Interviewer: A lysine on one strand of the target, a DUF4160 domain-containing protein, is met by both chains of an antibody Fv.

The target sequence is: MISTFRDYELQDKNHCHAHIEVNPTGLLDVDIIEKNEHHQTELCDISFEKLDGKTRIKGKEAQHQWQMDLDDRDATELHHLISEANEEYEILMRDL

The starting Fv is: VH: QITLKESGPTLVKPTQTLTLTCTVSGFSLTDDGVHWIRQPPGKALEWLGVIWQSGEKRYNAAFMSRLTITKDNSKNQVVLTMNNMDPVDTATYYCARENSKIIALDYWGQGTLVTVSS VL: DIQMTQSPSSLSASVGDRVTITCKASQDISIALAWYQQKPGKAPKLLIYDASFRLTGVPDRFSGSGYGTDFTFTISSLQPEDIATYFCQQDVKYPYTFGQGTKLEIK

Predicted complex (target, then binder):
Amino acid sequence: MISTFRDYELQDKNHCHAHIEVNPTGLLDVDIIEKNEHHQTELCDISFEKLDGKTRIKGKEAQHQWQMDLDDRDATELHHLISEANEEYEILMRDL
Amino acid sequence: QITLKESGPTLVKPTQTLTLTCTVSGFSLTDDGVHWIRQPPGKALEWLGVIWQSGEKRYNAAFMSRLTITKDNSKNQVVLTMNNMDPVDTATYYCARENSKIIALDYWGQGTLVTVSS
Amino acid sequence: DIQMTQSPSSLSASVGDRVTITCKASQDISIALAWYQQKPGKAPKLLIYDASFRLTGVPDRFSGSGYGTDFTFTISSLQPEDIATYFCQQDVKYPYTFGQGTKLEIK
Repeated sequence: MISTFRDYELQDKNHCHAHIEVNPTGLLDVDIIEKNEHHQTELCDISFEKLDGKTRIKGKEAQHQWQMDLDDRDATELHHLISEANEEYEILMRDL
Repeated sequence: QITLKESGPTLVKPTQTLTLTCTVSGFSLTDDGVHWIRQPPGKALEWLGVIWQSGEKRYNAAFMSRLTITKDNSKNQVVLTMNNMDPVDTATYYCARENSKIIALDYWGQGTLVTVSS
Repeated sequence: DIQMTQSPSSLSASVGDRVTITCKASQDISIALAWYQQKPGKAPKLLIYDASFRLTGVPDRFSGSGYGTDFTFTISSLQPEDIATYFCQQDVKYPYTFGQGTKLEIK
């Protein structure tokens, strides 16, 4: 099982960049380079809020919540990658 | 158990204002968005608008001059208001949850038929 | 607005048949397409999201595929309870838009 990596431009005022790893073991790693921010969140704790002209990705952990805004096409890709990772995990667990 | 239920008048006269309430259970309005969709008899579904978790909203441009969507998170209620009703607005009106994890309308209310006639 | 066009508008098939319905978007929607089943007098029921993912509890005889503008929905072995109207919906861009529907009958 191999992680998928993407780089996205955030839809924020400073046009920051996020380096994303979708880990097939059920984790999303987000590194917002210009802010030196790092987040690791289970894929099942990621949610999406479609807004006007952009999509907000939210991650939550026990005491920590974070968000980033992507354009709608990048958010669609990220949502697809997460869905693929979740389906692959479900297939693996069924076969064991 | 996730449920949505539309309530309000089933008969309205032309020019009157329609107010429909969607009461939700089994999820929080702070976690997922709610959409309003209608289906005229024998016709395709028409998307009316959405209110998001944050309270931000978006309306279909074809209806936005007479459409308002509001919510009360503590009452688990989303309210549709549509002004200046016309017989062509006769339809079944649905509210539906958009699941924020899969970006899909996975739970719908049973719908309420609203007839606009004299 | 993105127009969604389904084909055919109706079809009749026998129990056990493979049924295929297509949906075409007027512009690129990537994989942002859902398929619904609607029985007479009932609300739509989501079956497929993101073009190919079955919602939990949906039988595996229902499947979807496609990317961009051309999408396919398949029932691999038609069952009596599958009598319904099926329609697609895009969620890439507001307003969300729906296909006109395909009425499926069993003969």

What surrounds that lysine?

Designer: Target Lys50 follows Phe48 and Glu49 on the strand, beside a helix carrying Arg73, Thr76, His79 and His80. The heavy chain (HC) mostly covers the strand, and the light chain (LC) much of the helix. Residues marked HC or LC are the binder's, all others are the target's, and numbering is sequential along each chain. All structures and effects here are computed, and none has been confirmed by experiment.

Interviewer: Each round is compared with the template, the best design so far. What does the swap LC S30D do?

Designer: LC Ser30, in CDR-L1, only grazes Arg73 and Thr76. The predicted effect is negative, and the complex cannot be modelled reliably. An acid near an arginine looks attractive, so the contacts don't explain this.

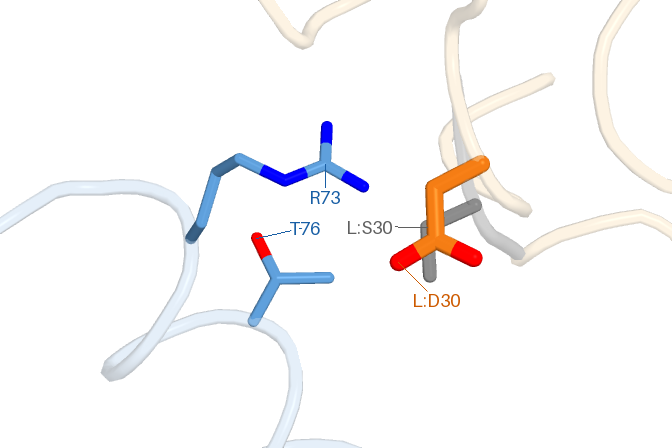
LC S30D near Arg73 and Thr76, with the old side chain gray, the new one orange and the target's residues blue. Only one of the repeated predictions is pictured each time, with dashes for its possible hydrogen bonds; some don't hold up in repeat predictions, and the text doesn't count them.

Interviewer: What about HC W52Y, HC S54K and HC K101D together?

Designer: In CDR-H2, HC Trp52 lies against Glu49 and Lys50, and HC Ser54 hydrogen-bonds to Glu49. In CDR-H3, HC Lys101 bonds to the Cys44 backbone and, through its own backbone, to His79. Predicted affinity decreases sharply. No dependable structure emerges, and no single swap can be blamed.

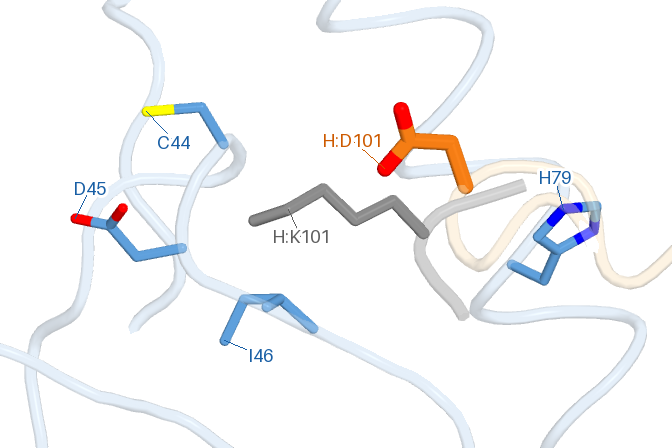
HC K101D with target Cys44, Asp45, Ile46 and His79.

Interviewer: And HC S100T with LC F53Y and LC Y96R?

Designer: HC Ser100 pairs backbone to backbone with Phe48, LC Phe53 rests on His80, Ser83 and Glu84, and LC Tyr96 brushes Lys50. The set is expected to hurt. The binder's placement becomes uncertain, so repulsion between LC Arg96 and Lys50 is only a guess.

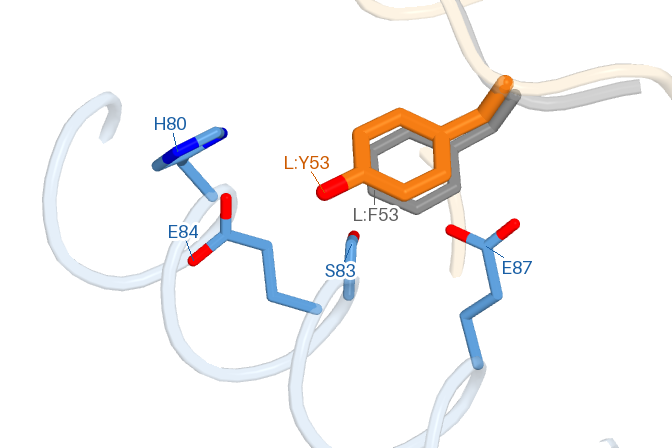
LC F53Y with target His80, Ser83, Glu84 and Glu87.

Interviewer: How do HC W52N, HC E56K and LC Y96N fare?

Designer: HC Trp52 covers Glu49 and Lys50 and bonds to the Lys50 backbone, while HC Glu56 skims Leu51 and LC Tyr96 skims Lys50. The round is predicted to be neutral, so the template stays. HC Asn52 keeps the backbone bond and adds one to Glu49, HC Lys56 leans on Leu51, and LC Asn96 has no stable partner. New polar contacts may offset the lost rings.

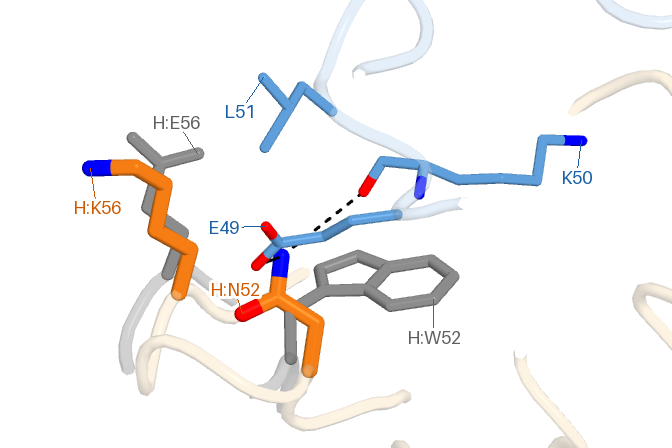
HC W52N and HC E56K with target Glu49, Lys50 and Leu51.

Interviewer: What happens with HC I103T, LC F53W and LC Y96V?

Designer: HC Ile103 nestles among Phe48, Lys50 and His79, spanning strand and helix. LC Phe53 lies on the helix, and LC Tyr96 hardly reaches Lys50. This combination is predicted to be deleterious, with no trustworthy arrangement. A small, polar threonine may fill the isoleucine's place poorly, though the other swaps could contribute.

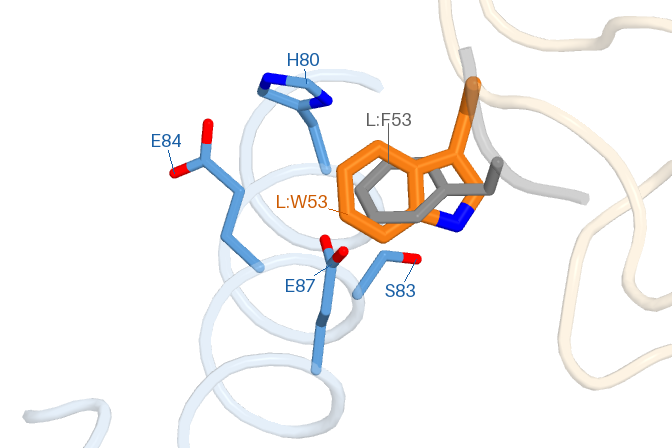
LC F53W beside target His80, Ser83, Glu84 and Glu87.

Interviewer: What of HC R58T and HC K101V?

Designer: HC Arg58 forms a salt bridge with Asp52, and HC Lys101 bonds to Cys44 and His79. Predicted affinity is about unchanged. HC Thr58 still touches Asp52, and HC Val101 keeps only the backbone bond to His79. Neither positive charge appears essential.

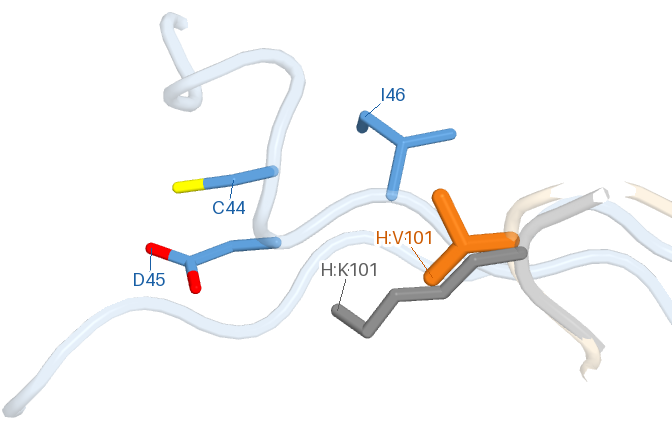
HC K101V with target Cys44, Asp45 and Ile46.

Interviewer: And HC R58H paired with LC Y96E?

Designer: The old residues supply that Asp52 bridge and a faint touch on Lys50, respectively. The predicted effect is neutral again. HC His58 settles against Leu51 and Asp52, while LC Glu96 makes no lasting contact. A new salt bridge from HC Asp31 to Lys60 may compensate.

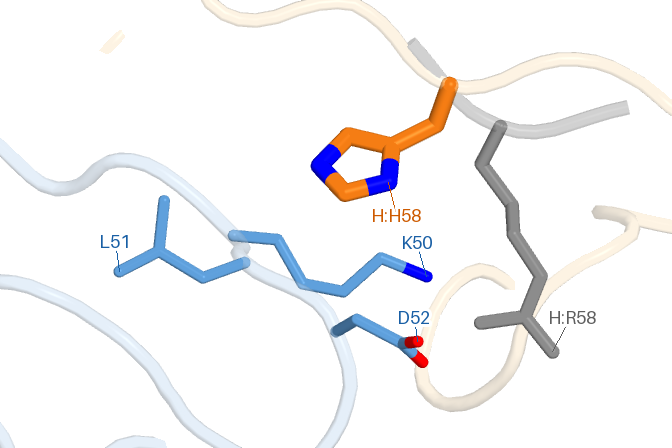
HC R58H with target Lys50, Leu51 and Asp52.

Interviewer: What does LC V92L do alone?

Designer: LC Val92, in CDR-L3, meets Lys50 only through a backbone hydrogen bond. Predicted affinity increases greatly, and this becomes the template. LC Leu92 keeps the bond and reaches Asp72 and Arg73, while LC Tyr49 gains a bond to Ser83. The longer side chain probably covers helix surface beyond valine's reach, since even charged residues offer carbon atoms to rest against.

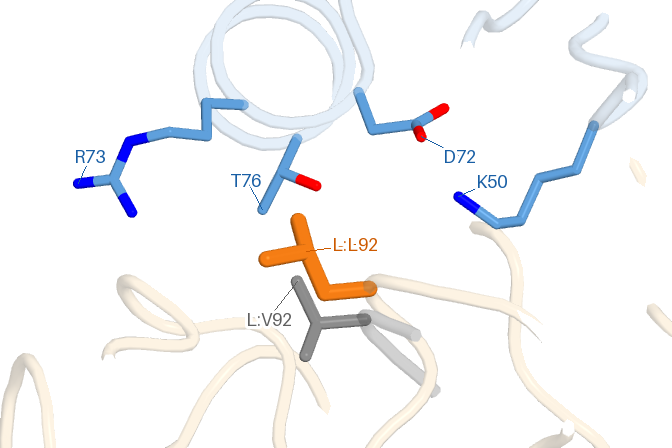
LC V92L with target Lys50, Asp72, Arg73 and Thr76.

Interviewer: How about HC I103F with LC D50T?

Designer: HC Ile103 sits among Phe48, Lys50 and His79, and LC Asp50, in CDR-L2, hydrogen-bonds to His79. The pair is expected to hurt badly. Yet HC Phe103 keeps the same neighbours, and LC Thr50 retains the bond and touches both histidines, although the LC Tyr49 bond to Ser83 goes. Crowding is possible, but the contacts hardly explain so large a drop.

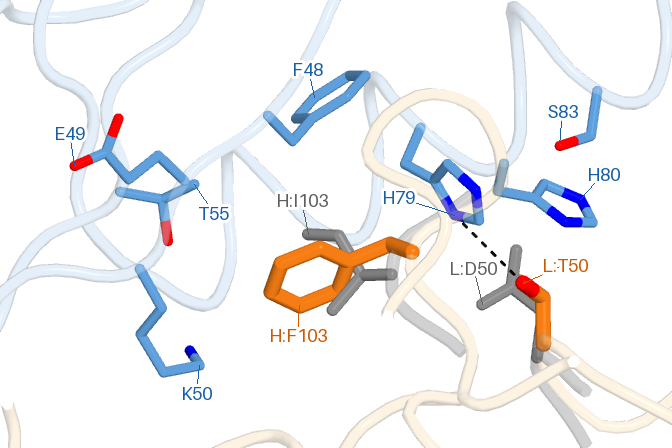
HC I103F and LC D50T with target Phe48, Lys50, His79 and His80.

Interviewer: And HC W52R with LC I31T?

Designer: HC Trp52 lies over Glu49 and Lys50, and LC Ile31 over Thr76 and His80. The predicted effect is positive, and both swaps enter the template. HC Arg52 runs along Glu49 and Leu51, preserving the bond to the Lys50 backbone, while LC Thr31 touches only His80. Arginine may suit the acidic surroundings of Glu49 and Asp52, but the credit cannot be divided.

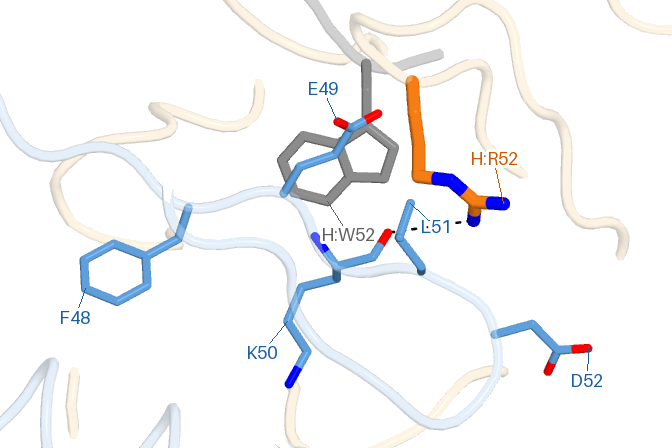
HC W52R along target Phe48 to Asp52.

Interviewer: What follows from HC R52L, LC T31E and LC Y94L?

Designer: HC Arg52 and LC Thr31 hold the contacts just described, and LC Tyr94 presses on Lys50 and bonds to its backbone. Predicted affinity holds roughly level, and the template stands. Both leucines touch the strand without those backbone bonds, while LC Glu31 bonds to His80. New salt bridges, HC Glu56 to target Arg56 and LC Lys93 to Asp72, may balance the losses.

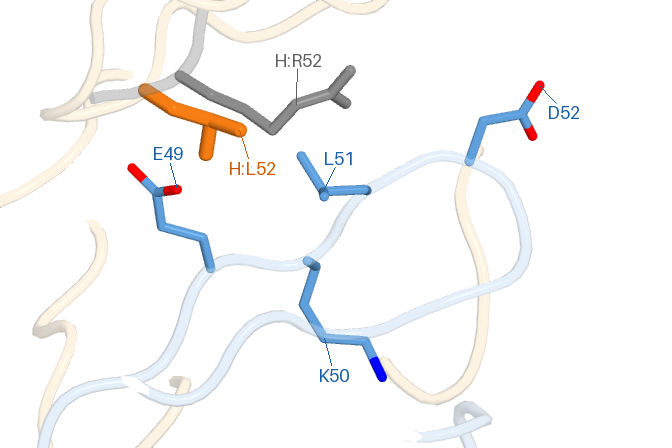
HC R52L with target Glu49, Lys50, Leu51 and Asp52.

Interviewer: What about LC A32H?

Designer: LC Ala32 just reaches Thr76. The swap is predicted to be strongly deleterious, leaving no credible docked structure. Most likely a ring cannot fit where the methyl group sits.

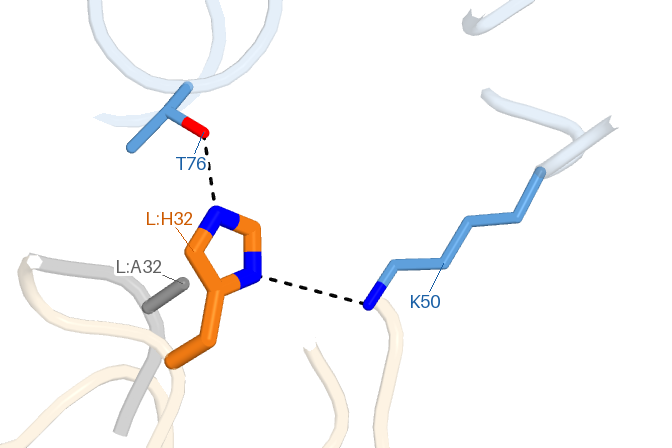
LC A32H with target Lys50 and Thr76.

Interviewer: How do HC S54K, LC F53Y and LC D91N compare?

Designer: HC Ser54 holds Glu49 by side chain and backbone, LC Phe53 stretches from His80 to Glu87, and the LC Asp91 backbone bonds to Lys50. The predicted effect is strongly negative. HC Lys54 lets go of the target and LC Asn91 scarcely meets Lys50, while LC Tyr53 stays put and adds a bond to the Glu84 backbone. Losing the hold on Glu49 is a plausible cause, though not an isolated one.

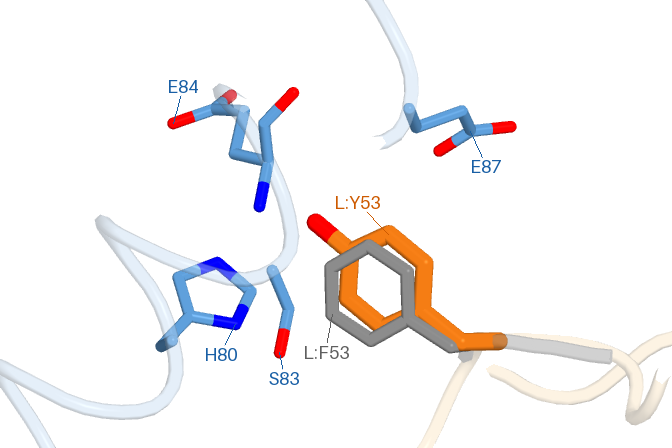
LC F53Y alongside target His80, Ser83, Glu84 and Glu87.

Interviewer: And LC S30N, LC D50T and LC D91W?

Designer: LC Ser30 grazes Arg73 and Thr76, LC Asp50 now touches both histidines and bonds to His80, and LC Asp91 bonds to Lys50. Predicted affinity decreases steeply. LC Asn30 meets Thr76, LC Thr50 bonds to His79 instead, and LC Trp91 lies against Lys50 and Thr76 without the backbone bond. Bulk near Thr76 may be responsible, or the threonine, which also appears in another steep drop.

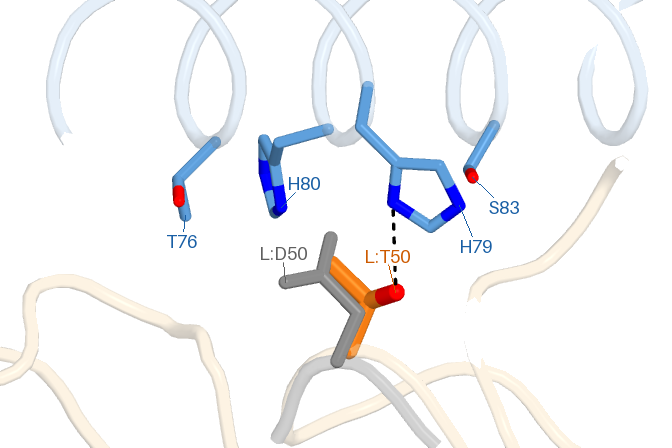
LC D50T with target Thr76, His79, His80 and Ser83.

Interviewer: What do HC G33A, HC R58Q and LC Y94S do?

Designer: HC Gly33 has no regular target partner, HC Arg58 bridges to Asp52, and LC Tyr94 holds Lys50. The round is predicted to be beneficial, and all three swaps join the template. HC Ala33 and LC Ser94 make no persistent contact, and HC Gln58 only skims Lys50 and Asp52. Elsewhere, HC Glu56 settles on Leu51, HC Lys101 regains its backbone bond to His79, and LC Leu92 loses its bond to Lys50. The loops may sit more comfortably, but the contacts offer no clear explanation.

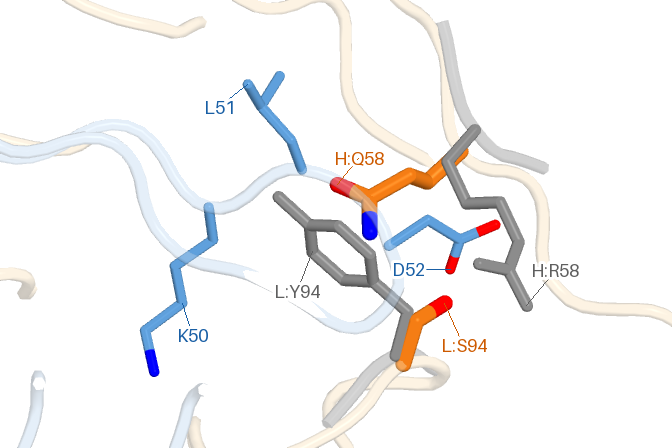
HC R58Q and LC Y94S with target Lys50, Leu51 and Asp52.

Interviewer: What about LC Y49F with LC D91N?

Designer: LC Tyr49, a framework residue, leans on His79, and LC Asp91 has its backbone bond to Lys50. The pair is expected neither to help nor to hurt, and is not kept. LC Phe49 maintains the contact, while LC Asn91 loses the bond. Both that bond and the tyrosine's hydroxyl seem dispensable here.

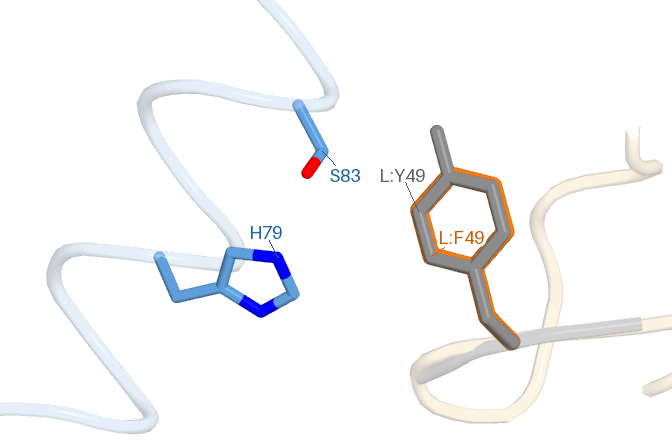
LC Y49F with target His79 and Ser83.

Interviewer: And LC D50S by itself?

Designer: LC Asp50 touches His79 and His80, bonding to the latter. The predicted effect is neutral, so the aspartate stays. LC Ser50 bonds to His80 through side chain and backbone, and LC Thr31 bonds to it too. A small polar group apparently suffices without the charge.

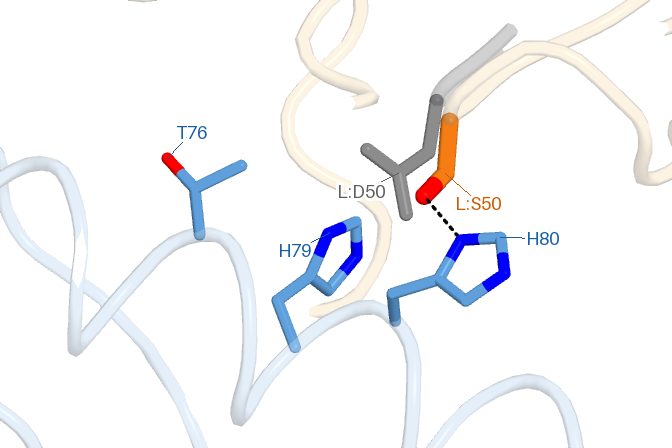
LC D50S with target Thr76, His79 and His80.

Interviewer: How do HC R52K, LC D28G and LC D50E fare?

Designer: HC Arg52 lies along Glu49 and Lys50, LC Asp28 forms a salt bridge with Arg73, and LC Asp50 meets the histidines. These swaps are expected to hurt severely. HC Lys52 keeps the Lys50 backbone bond, LC Gly28 offers Arg73 only its backbone, and LC Glu50 bonds to both histidines as LC Tyr49 leaves His79. The missing bridge or the longer acid may be at fault, but their effects cannot be separated.

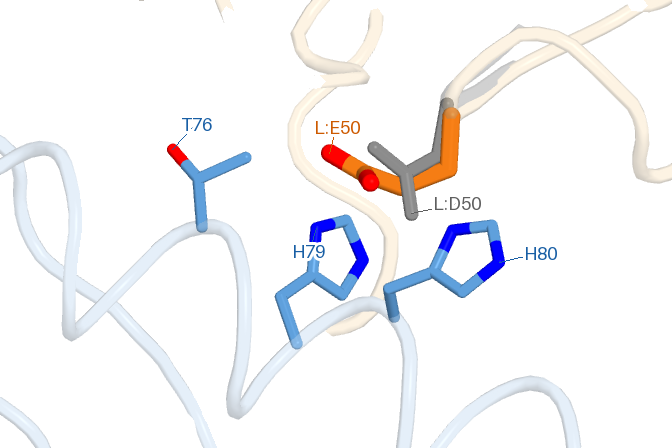
LC D50E with target Thr76, His79 and His80.

Interviewer: Which design ranks highest overall?

Designer: The one carrying HC G33A, HC W52R, HC R58Q, LC I31T, LC V92L and LC Y94S. Its predicted affinity is far above the start's, and its interface is modelled with confidence.

Its sequence is: VH: QITLKESGPTLVKPTQTLTLTCTVSGFSLTDDAVHWIRQPPGKALEWLGVIRQSGEKQYNAAFMSRLTITKDNSKNQVVLTMNNMDPVDTATYYCARENSKIIALDYWGQGTLVTVSS VL: DIQMTQSPSSLSASVGDRVTITCKASQDISTALAWYQQKPGKAPKLLIYDASFRLTGVPDRFSGSGYGTDFTFTISSLQPEDIATYFCQQDLKSPYTFGQGTKLEIK

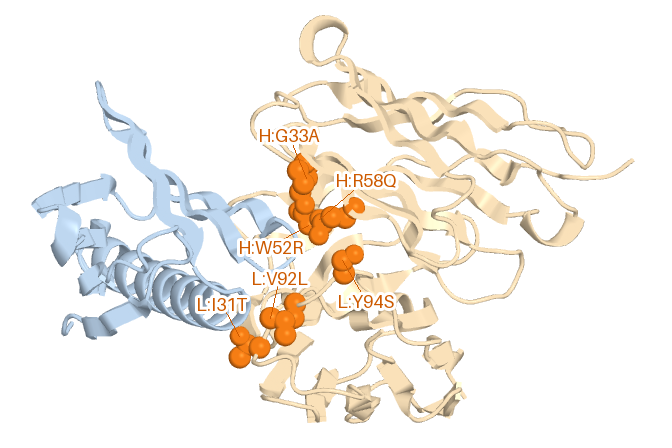
The whole final complex, with the target pale blue, the binder pale orange and side chains that differ from the start as orange spheres.

Interviewer: So what does this target want from a binder?

Designer: Along the strand, the predictions favor hydrogen bonds: HC Gln53 and HC Ser100 to the Phe48 backbone, a small HC Ser54 to Glu49, and HC Arg52 to the Lys50 backbone, though asparagine and leucine at HC 52 are tolerated in combination. Between strand and helix they favor aliphatic HC Ile103, with the backbones of HC Lys101 and HC Ile102 holding His79.

On the helix, the clearest predicted gain is leucine at LC 92, reaching Asp72 and Arg73. The favored design also has an acid at LC 28 for Arg73, small polar residues at LC 31 and LC 50 for His80, and rings at LC 49 and LC 53. It needs neither the Asp52 salt bridge nor tyrosine at LC 94.

The predictions argue directly against histidine's bulk at LC 32 and aspartate at LC 30. With less certainty, because these swaps come only in groups, they also disfavor lysine at HC 54, threonine or glutamate at LC 50, larger rings at LC 53, and replacing HC Ile103 with threonine or phenylalanine.